# Shaping a minibinder against FUBI

The starting design is a 91-residue helical minibinder that lays its third and fourth helices across strands and neighbouring loops of its target, the ubiquitin-like protein FUBI. Every structure and every effect on binding described here is computed rather than measured.

Target sequence: MQLFVRAQKLHTLEVTGQETVAQIKAHVASLEGIAPEDQVVLLAGAPLEDEATLGQCGVEALTTLEVAGRMLGG

Starting binder: SPMSLRKIFNIFRDIAKSSKSFREFYRNLKKEFRLSKEPKLVKKFNNILQEFFRSVKLGDSDETIKKFLRTVFRNMPKKFEKFFGVKVSDD

Predicted starting complex, target first:
Amino acid sequence: MQLFVRAQKLHTLEVTGQETVAQIKAHVASLEGIAPEDQVVLLAGAPLEDEATLGQCGVEALTTLEVAGRMLGG
Amino acid sequence: SPMSLRKIFNIFRDIAKSSKSFREFYRNLKKEFRLSKEPKLVKKFNNILQEFFRSVKLGDSDETIKKFLRTVFRNMPKKFEKFFGVKVSDD
Repeated sequence: MQLFVRAQKLHTLEVTGQETVAQIKAHVASLEGIAPEDQVVLLAGAPLEDEATLGQCGVEALTTLEVAGRMLGG
Repeated sequence: SPMSLRKIFNIFRDIAKSSKSFREFYRNLKKEFRLSKEPKLVKKFNNILQEFFRSVKLGDSDETIKKFLRTVFRNMPKKFEKFFGVKVSDD
């Protein structure tokens, strides 16, 4: 299935749903140079855990995941 | 009569550029297309149209936004046609 990732740019990704959020962060890092540890992946505003799969998060085809910057110092 | 995806993109982009809000964008789309009122389609396409509108307002390239629209159509061509009340031709 295909989904979208809104970071600085809008990316189209081909996924199976077995990918982890950590793997999505690594892919965004390769596209935009943002270290995965500096990323927060959001589904409808809710942060997703690195170890969860897209299927476990209930991500559907053509959904847009958002990538926000992590606030440092916490 | 069939409408090309490029023509649909141009209509959507021009309306989005002239609209100050998503509500205005959606209202103006209703003037150009017979939008479906089926609740599941409305929910799905409302989210898609919000991202389209955001992409135009953020200044994403036309190529990026065309790819987004083509990806949506390729994944659900019958639902796309049903929601917008059009037949889509290849071009």

Binder residues Glu51, Ser55, Leu58 and Asp60 surround target Arg6, while binder Arg54 pairs with target Glu66. Helix 4 covers target Gln2, Phe4, Leu10 and Leu62.

Each step mutates the baseline, meaning the best design so far, and is compared with it. All mutations are in the binder.

## 1. What does Phe68Met do?

Binder Phe68, on helix 4, rests against target Phe4 and Leu10.

Prediction: Binding is expected to be about the same, and the baseline keeps Phe68. Methionine reaches both target residues, which suggests that this hydrophobic patch does not require an aromatic partner.

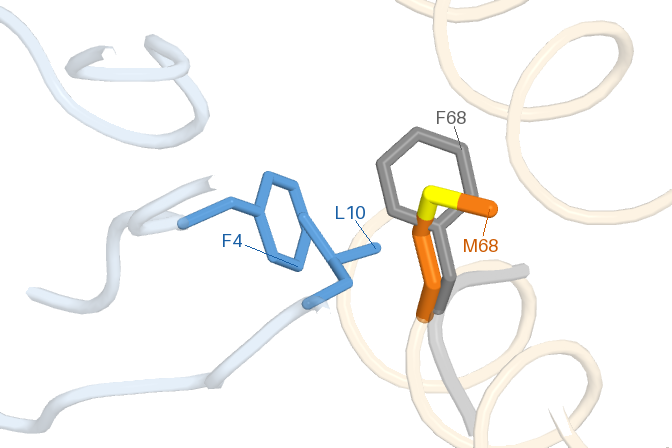
Phe68Met beside target Phe4 and Leu10, with the old side chain in gray, the new one in orange and target residues in blue. Here and below, any dashes link polar atoms that lie close in one sampled model; only those that persist from model to model count as bonds in the text.

## 2. How does Arg54Trp/Ser55Ala fare?

On helix 3, binder Arg54 forms a salt bridge with target Glu66 but lies near the like charge of target Arg6. Binder Ser55 hydrogen-bonds to that same arginine.

Prediction: This variant is expected to be a stronger binder and becomes the baseline. Both new residues only graze target Arg6, and Ala55 also brushes target Leu10. Elsewhere, binder Asp60 gains a hydrogen bond to the backbone of target Leu10, and binder Thr64 and Lys67 meet target Leu10 and Thr12, respectively. Binder Lys44 loses its hydrogen bond to the backbone of target Ala61. Less repulsion or a closer fit may explain the gain, but neither mutation can be credited alone.

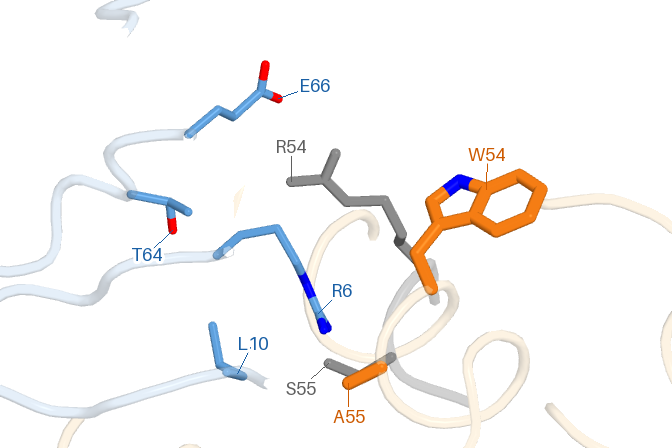
Arg54Trp/Ser55Ala with target Arg6, Leu10, Thr64 and Glu66.

## 3. What follows from Asp60Leu/Lys67Gln/Asn75Phe?

Binder Asp60, in a loop, holds target Arg6 and the Leu10 backbone. On helix 4, Lys67 touches target Thr12, while Asn75 hydrogen-bonds to target Gln2 and leans on target Leu62.

Prediction: A far weaker binder is expected, so the baseline stands. The variant cannot be placed reliably on the target. Replacing two polar anchors with hydrophobic groups is a plausible cause.

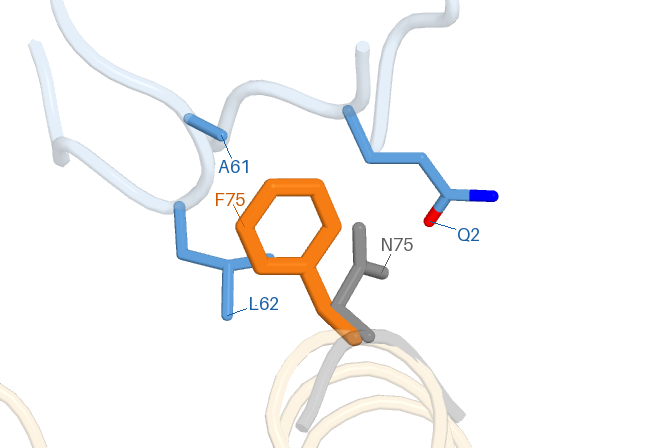
Asn75Phe with target Gln2, Ala61 and Leu62.

## 4. What does Asn75Gln change?

Binder Asn75 contacts target Gln2 and Leu62. Glutamine offers the same amide on a chain one carbon longer.

Prediction: The variant is expected to be a weaker binder, and Asn75 stays. Gln75 still touches target Leu62 but loses the hydrogen bond to target Gln2, probably because the extra length misplaces the amide.

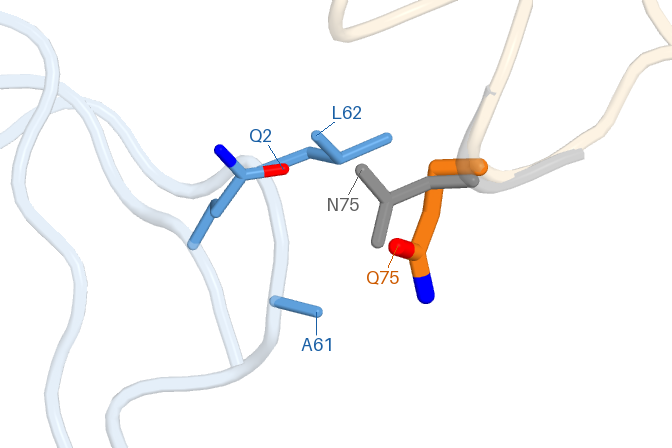
Asn75Gln with target Gln2, Ala61 and Leu62.

## 5. How does Glu51Trp/Lys67Tyr compare?

Binder Glu51, on helix 3, forms a salt bridge with target Arg6 and lies against target Leu10. Binder Lys67 touches target Thr12.

Prediction: The pair is expected to make a much weaker binder and is dropped. No dependable bound arrangement emerges, so the new contacts are unknown. One or both rings may be too bulky.

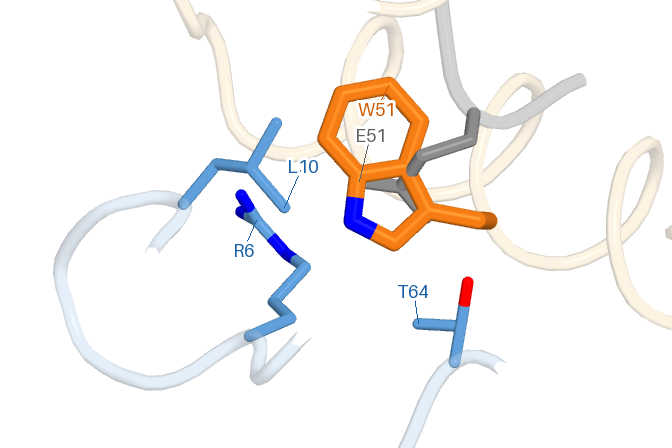
Glu51Trp with target Arg6, Leu10 and Thr64.

## 6. What happens with Ala55Lys/Asp60His/Asn75Thr?

Binder Ala55 lightly touches target Arg6 and Leu10, and binder Asp60 bonds to both. Binder Asn75 engages target Gln2 and Leu62.

Prediction: The baseline holds, as this is expected to be a far weaker binder. Its position on the target is uncertain. Adding a positive charge and removing a negative one near target Arg6 could turn attraction into repulsion.

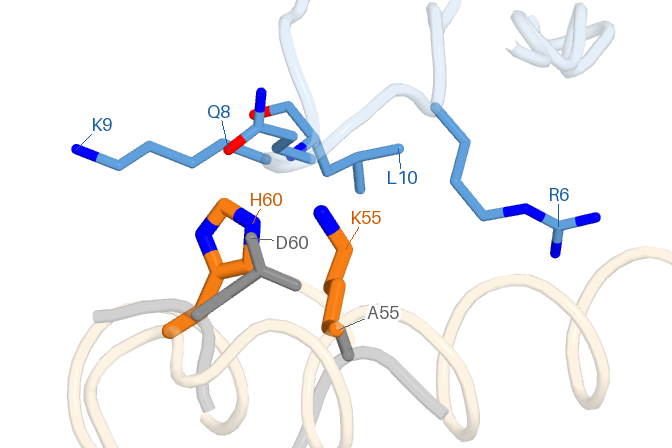
Ala55Lys/Asp60His with target Arg6, Gln8, Lys9 and Leu10.

## 7. What does Asn47Glu/Trp54Arg/Phe68Met do?

Binder Asn47, on helix 3, has no lasting contact with the target. Binder Trp54 grazes target Arg6, and binder Phe68 covers target Phe4 and Leu10.

Prediction: A stronger binder is expected, and all three mutations enter the baseline. Arg54 restores the salt bridge to target Glu66, though it again sits near target Arg6. Met68 keeps the hydrophobic contacts, and Glu47 finds no steady partner. Binder Lys44 regains its bond to target Ala61, while binder Glu51 and Val72 reach target Thr64 and Leu62, respectively. The salt bridge may contribute, but its share is not isolated.

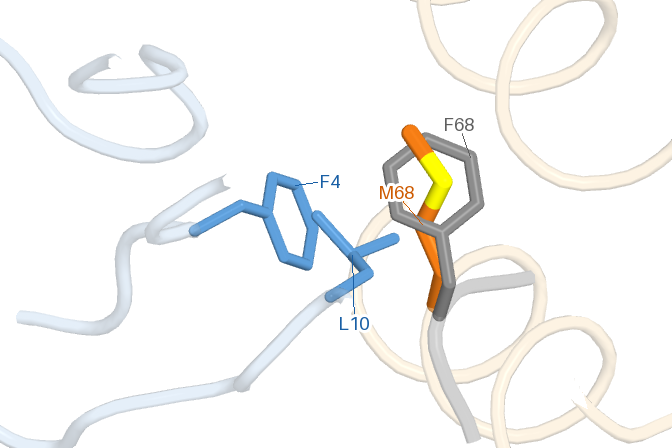
Phe68Met with target Phe4 and Leu10.

## 8. How does Arg54Tyr/Met68Tyr fare?

Binder Arg54 pairs with target Glu66, and binder Met68 sits against target Phe4 and Leu10.

Prediction: With two tyrosines, the design is expected to be a much weaker binder and is set aside. Tyr68 still meets the same patch, but Tyr54 has no steady contact. The contacts just gained by binder Glu51 and Val72 disappear. The lost salt bridge, or a hydroxyl brought to a hydrophobic patch, may be responsible.

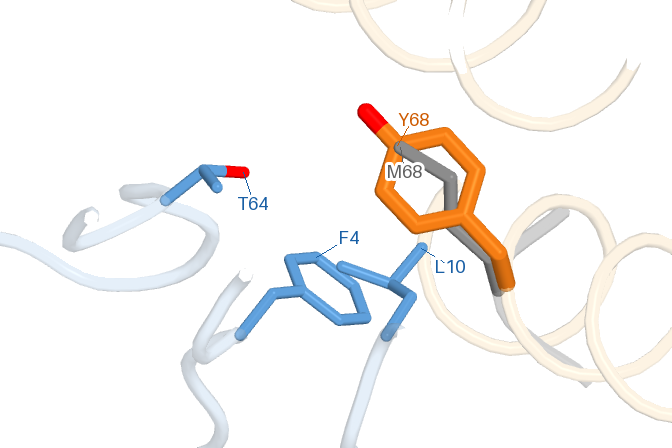
Met68Tyr with target Phe4, Leu10 and Thr64.

## 9. What does Leu58Gln change?

Binder Leu58, on helix 3, lies against target Arg6.

Prediction: Glutamine is expected to give a weaker binder, so Leu58 remains. Gln58 trades the packing for a hydrogen bond to target Arg6. Such a bond competes with water and may be worth less than leucine's nonpolar cover.

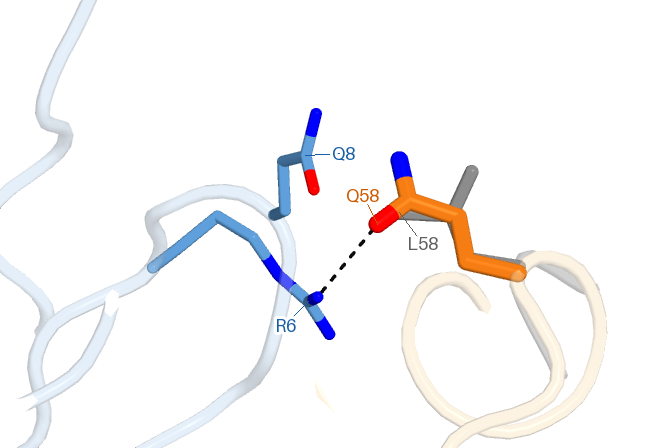
Leu58Gln with target Arg6 and Gln8.

## 10. What follows from Lys44Arg/Glu51Gln/Met68Ile?

Binder Lys44, on helix 3, bonds to the backbone of target Ala61. Binder Glu51 contacts target Arg6, Leu10 and Thr64, and binder Met68 covers target Phe4 and Leu10.

Prediction: This is expected to be a far weaker binder, and the baseline is unchanged. Arg44 and Ile68 keep their predecessors' contacts, but Gln51 retains only target Thr64. Binder Asp60 also loses its bond to the target backbone. A poorer fit around target Leu10 may be the cause, though no single mutation can be blamed.

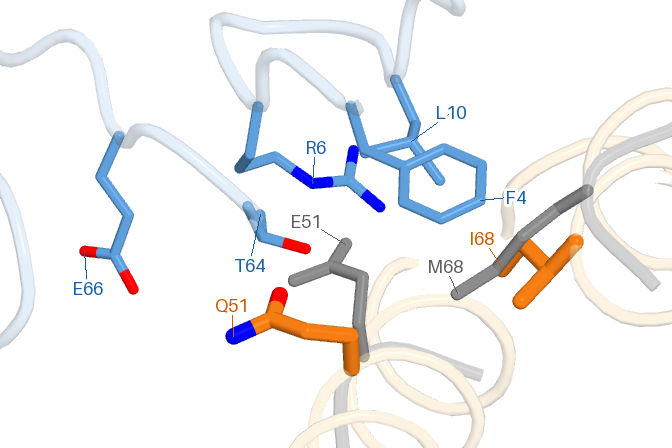
Glu51Gln/Met68Ile with target Phe4, Arg6, Leu10, Thr64 and Glu66.

## 11. How does Lys44Arg/Glu51Arg/Asp60Val compare?

Binder Lys44 bonds to target Ala61, while binder Glu51 and Asp60 each form a salt bridge with target Arg6.

Prediction: A much weaker binder is expected, and none of the mutations is kept. The variant has no trustworthy placement. Removing both acidic partners of target Arg6 and adding an arginine nearby probably creates repulsion.

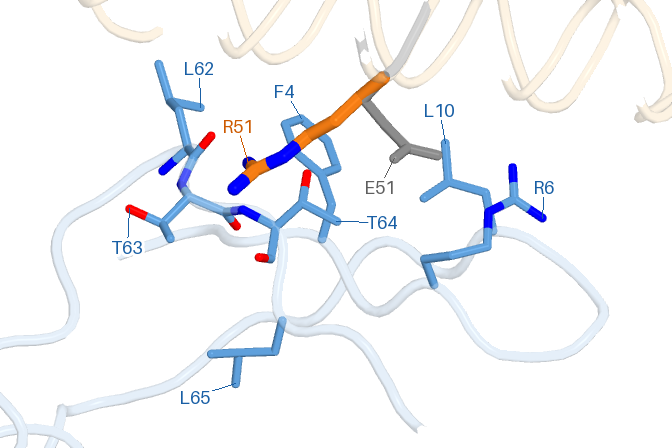
Glu51Arg, laid onto the baseline's pose, with target residues including Phe4, Arg6, Leu10 and Thr64.

## 12. What does Glu51Thr do?

Binder Glu51 pairs with target Arg6 and touches target Leu10 and Thr64. Threonine is shorter and uncharged.

Prediction: The variant is expected to be a stronger binder, and Thr51 joins the baseline. It gives up the salt bridge, keeps both packing contacts and adds a hydrogen bond to target Thr64. Binder Asp60 now nestles against target Lys9 and Leu10, and binder Arg54 is no longer close to target Arg6, although binder Val72 leaves target Leu62. A short side chain with a well-placed hydroxyl seems to matter more here than charge.

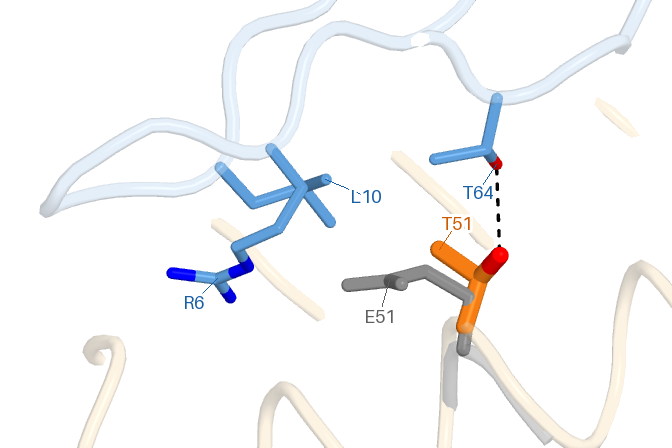
Glu51Thr with target Arg6, Leu10 and Thr64.

## 13. What happens with Arg54Lys/Leu58Gln/Asp60Val?

Binder Arg54 pairs with target Glu66, and binder Leu58 covers target Arg6. Binder Asp60 engages target Arg6, Lys9 and Leu10.

Prediction: Together these are expected to make a far weaker binder, so the baseline stays. Lys54 keeps the salt bridge but presses against the positive target Arg6. Gln58 hydrogen-bonds to that arginine and to the backbone of target Ala7 and Gln8, while Val60 only touches target Leu10. The new bonds apparently cannot offset the loss of aspartate's polar contacts and leucine's packing.

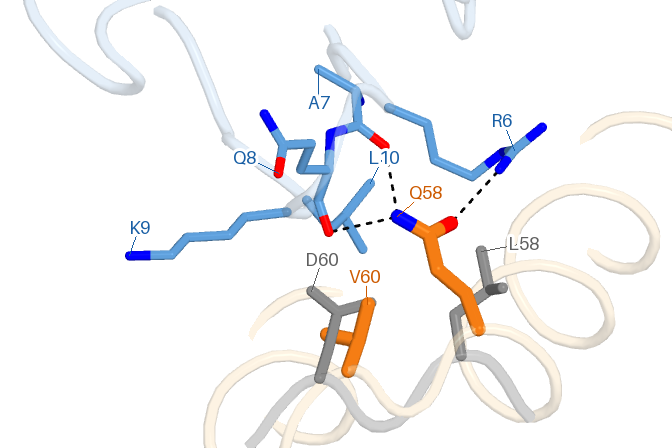
Leu58Gln/Asp60Val with target Arg6, Ala7, Gln8, Lys9 and Leu10.

## 14. How does Lys67Asn/Met68Lys fare?

Binder Lys67 rests on target Thr12, and its neighbour Met68 on target Phe4 and Leu10.

Prediction: The result is expected to be a much weaker binder and is not carried forward. How it would sit is unclear. Burying lysine's charge against the hydrophobic patch is a likely cost, though Asn67 may contribute.

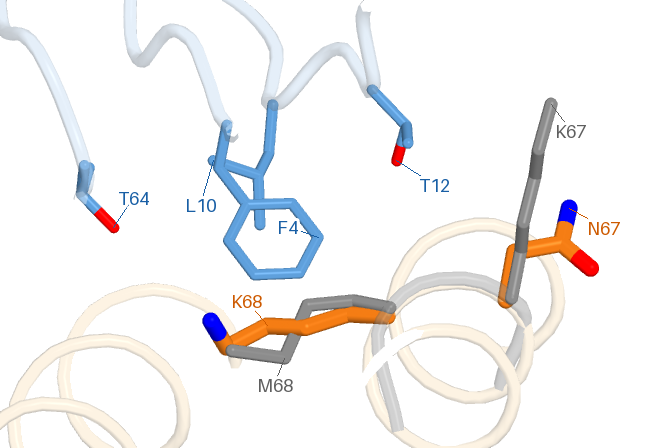
Lys67Asn/Met68Lys with target Phe4, Leu10, Thr12 and Thr64.

## 15. What does Leu58Tyr/Val72Tyr change?

Binder Leu58 touches target Arg6, and binder Val72, on helix 4, touches target Phe4.

Prediction: A far weaker binder is expected, leaving the baseline in place. There is no reliable complex to inspect, but the larger rings may hold the helices away from the target.

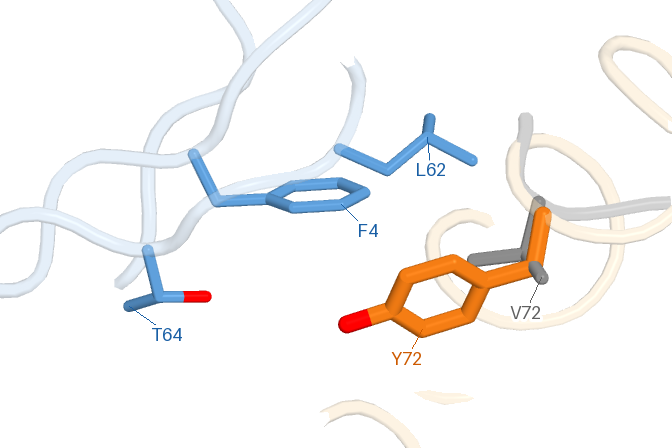
Val72Tyr with target Phe4, Leu62 and Thr64.

## 16. What follows from Thr64Trp/Asn75Met?

The binder's own Thr64, on helix 4, touches target Leu10. Binder Asn75 bonds to target Gln2 and leans on target Leu62.

Prediction: This pair is expected to give a much weaker binder and is discarded. Trp64 meets target Lys9 instead of Leu10, and Met75 touches both former partners without a hydrogen bond. That missing bond probably matters, as in step 4, and tryptophan's bulk may add to the cost.

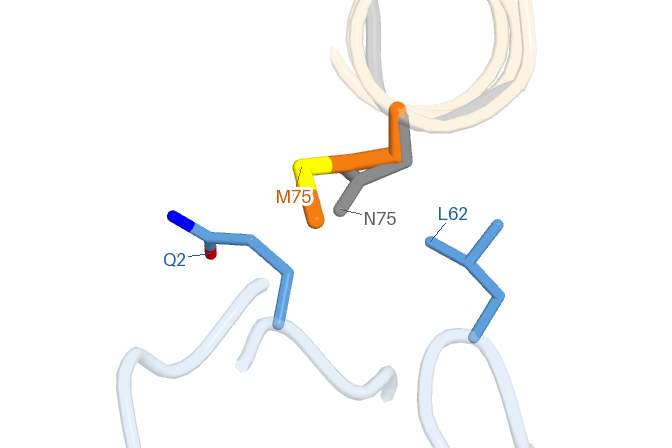
Asn75Met with target Gln2 and Leu62.

## 17. What does Thr51Met do?

Binder Thr51 sits against target Leu10 and Thr64, hydrogen-bonding to the latter.

Prediction: Methionine is expected to make a far weaker binder, so Thr51 stays. Met51 adds a contact with target Phe4 but loses the hydrogen bond. Binder Arg54 is again near target Arg6, and binder Asp60 loses its packing against target Lys9 and Leu10. The longer side chain appears to disturb the surrounding fit.

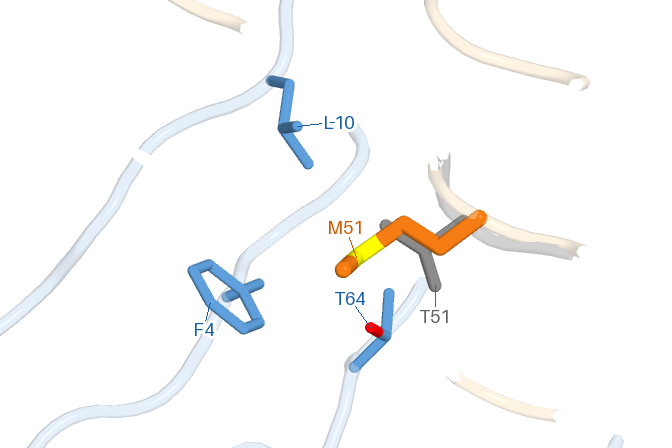
Thr51Met with target Phe4, Leu10 and Thr64.

## The final design

The best design is the baseline from step 12, which differs from the start by Asn47Glu/Glu51Thr/Ser55Ala/Phe68Met. It is expected to be a far stronger binder than the start, and its interface is predicted with confidence.

Final binder: SPMSLRKIFNIFRDIAKSSKSFREFYRNLKKEFRLSKEPKLVKKFNEILQTFFRAVKLGDSDETIKKMLRTVFRNMPKKFEKFFGVKVSDD

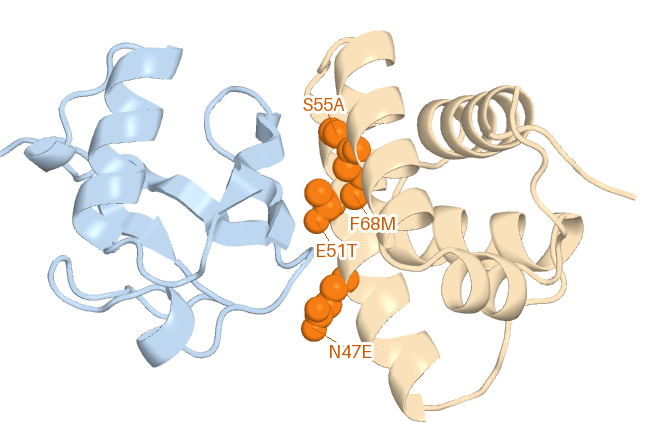
The whole final complex, with the target in pale blue, the binder in pale orange and side chains that differ from the start as orange spheres.

## What FUBI wants from a binder

Around target Arg6, the predictions favor nonpolar cover from binder Leu58 and an acidic partner in binder Asp60, which also bonds to the target backbone. They favor a short, hydroxyl-bearing Thr51 facing target Thr64, and Arg54 reaching target Glu66. Over target Phe4 and Leu10, methionine and phenylalanine serve about equally at binder position 68, with compact Val72 alongside. Binder Asn75 appears to have the length needed to bond to target Gln2.

Single mutations support the preferences at binder positions 51, 58, 68 and 75, while the others rest on combined changes and are less certain. Overall, the predictions favor avoiding long side chains at position 51, extra positive charge near target Arg6, charge on the hydrophobic patch, and large rings in place of compact interface residues.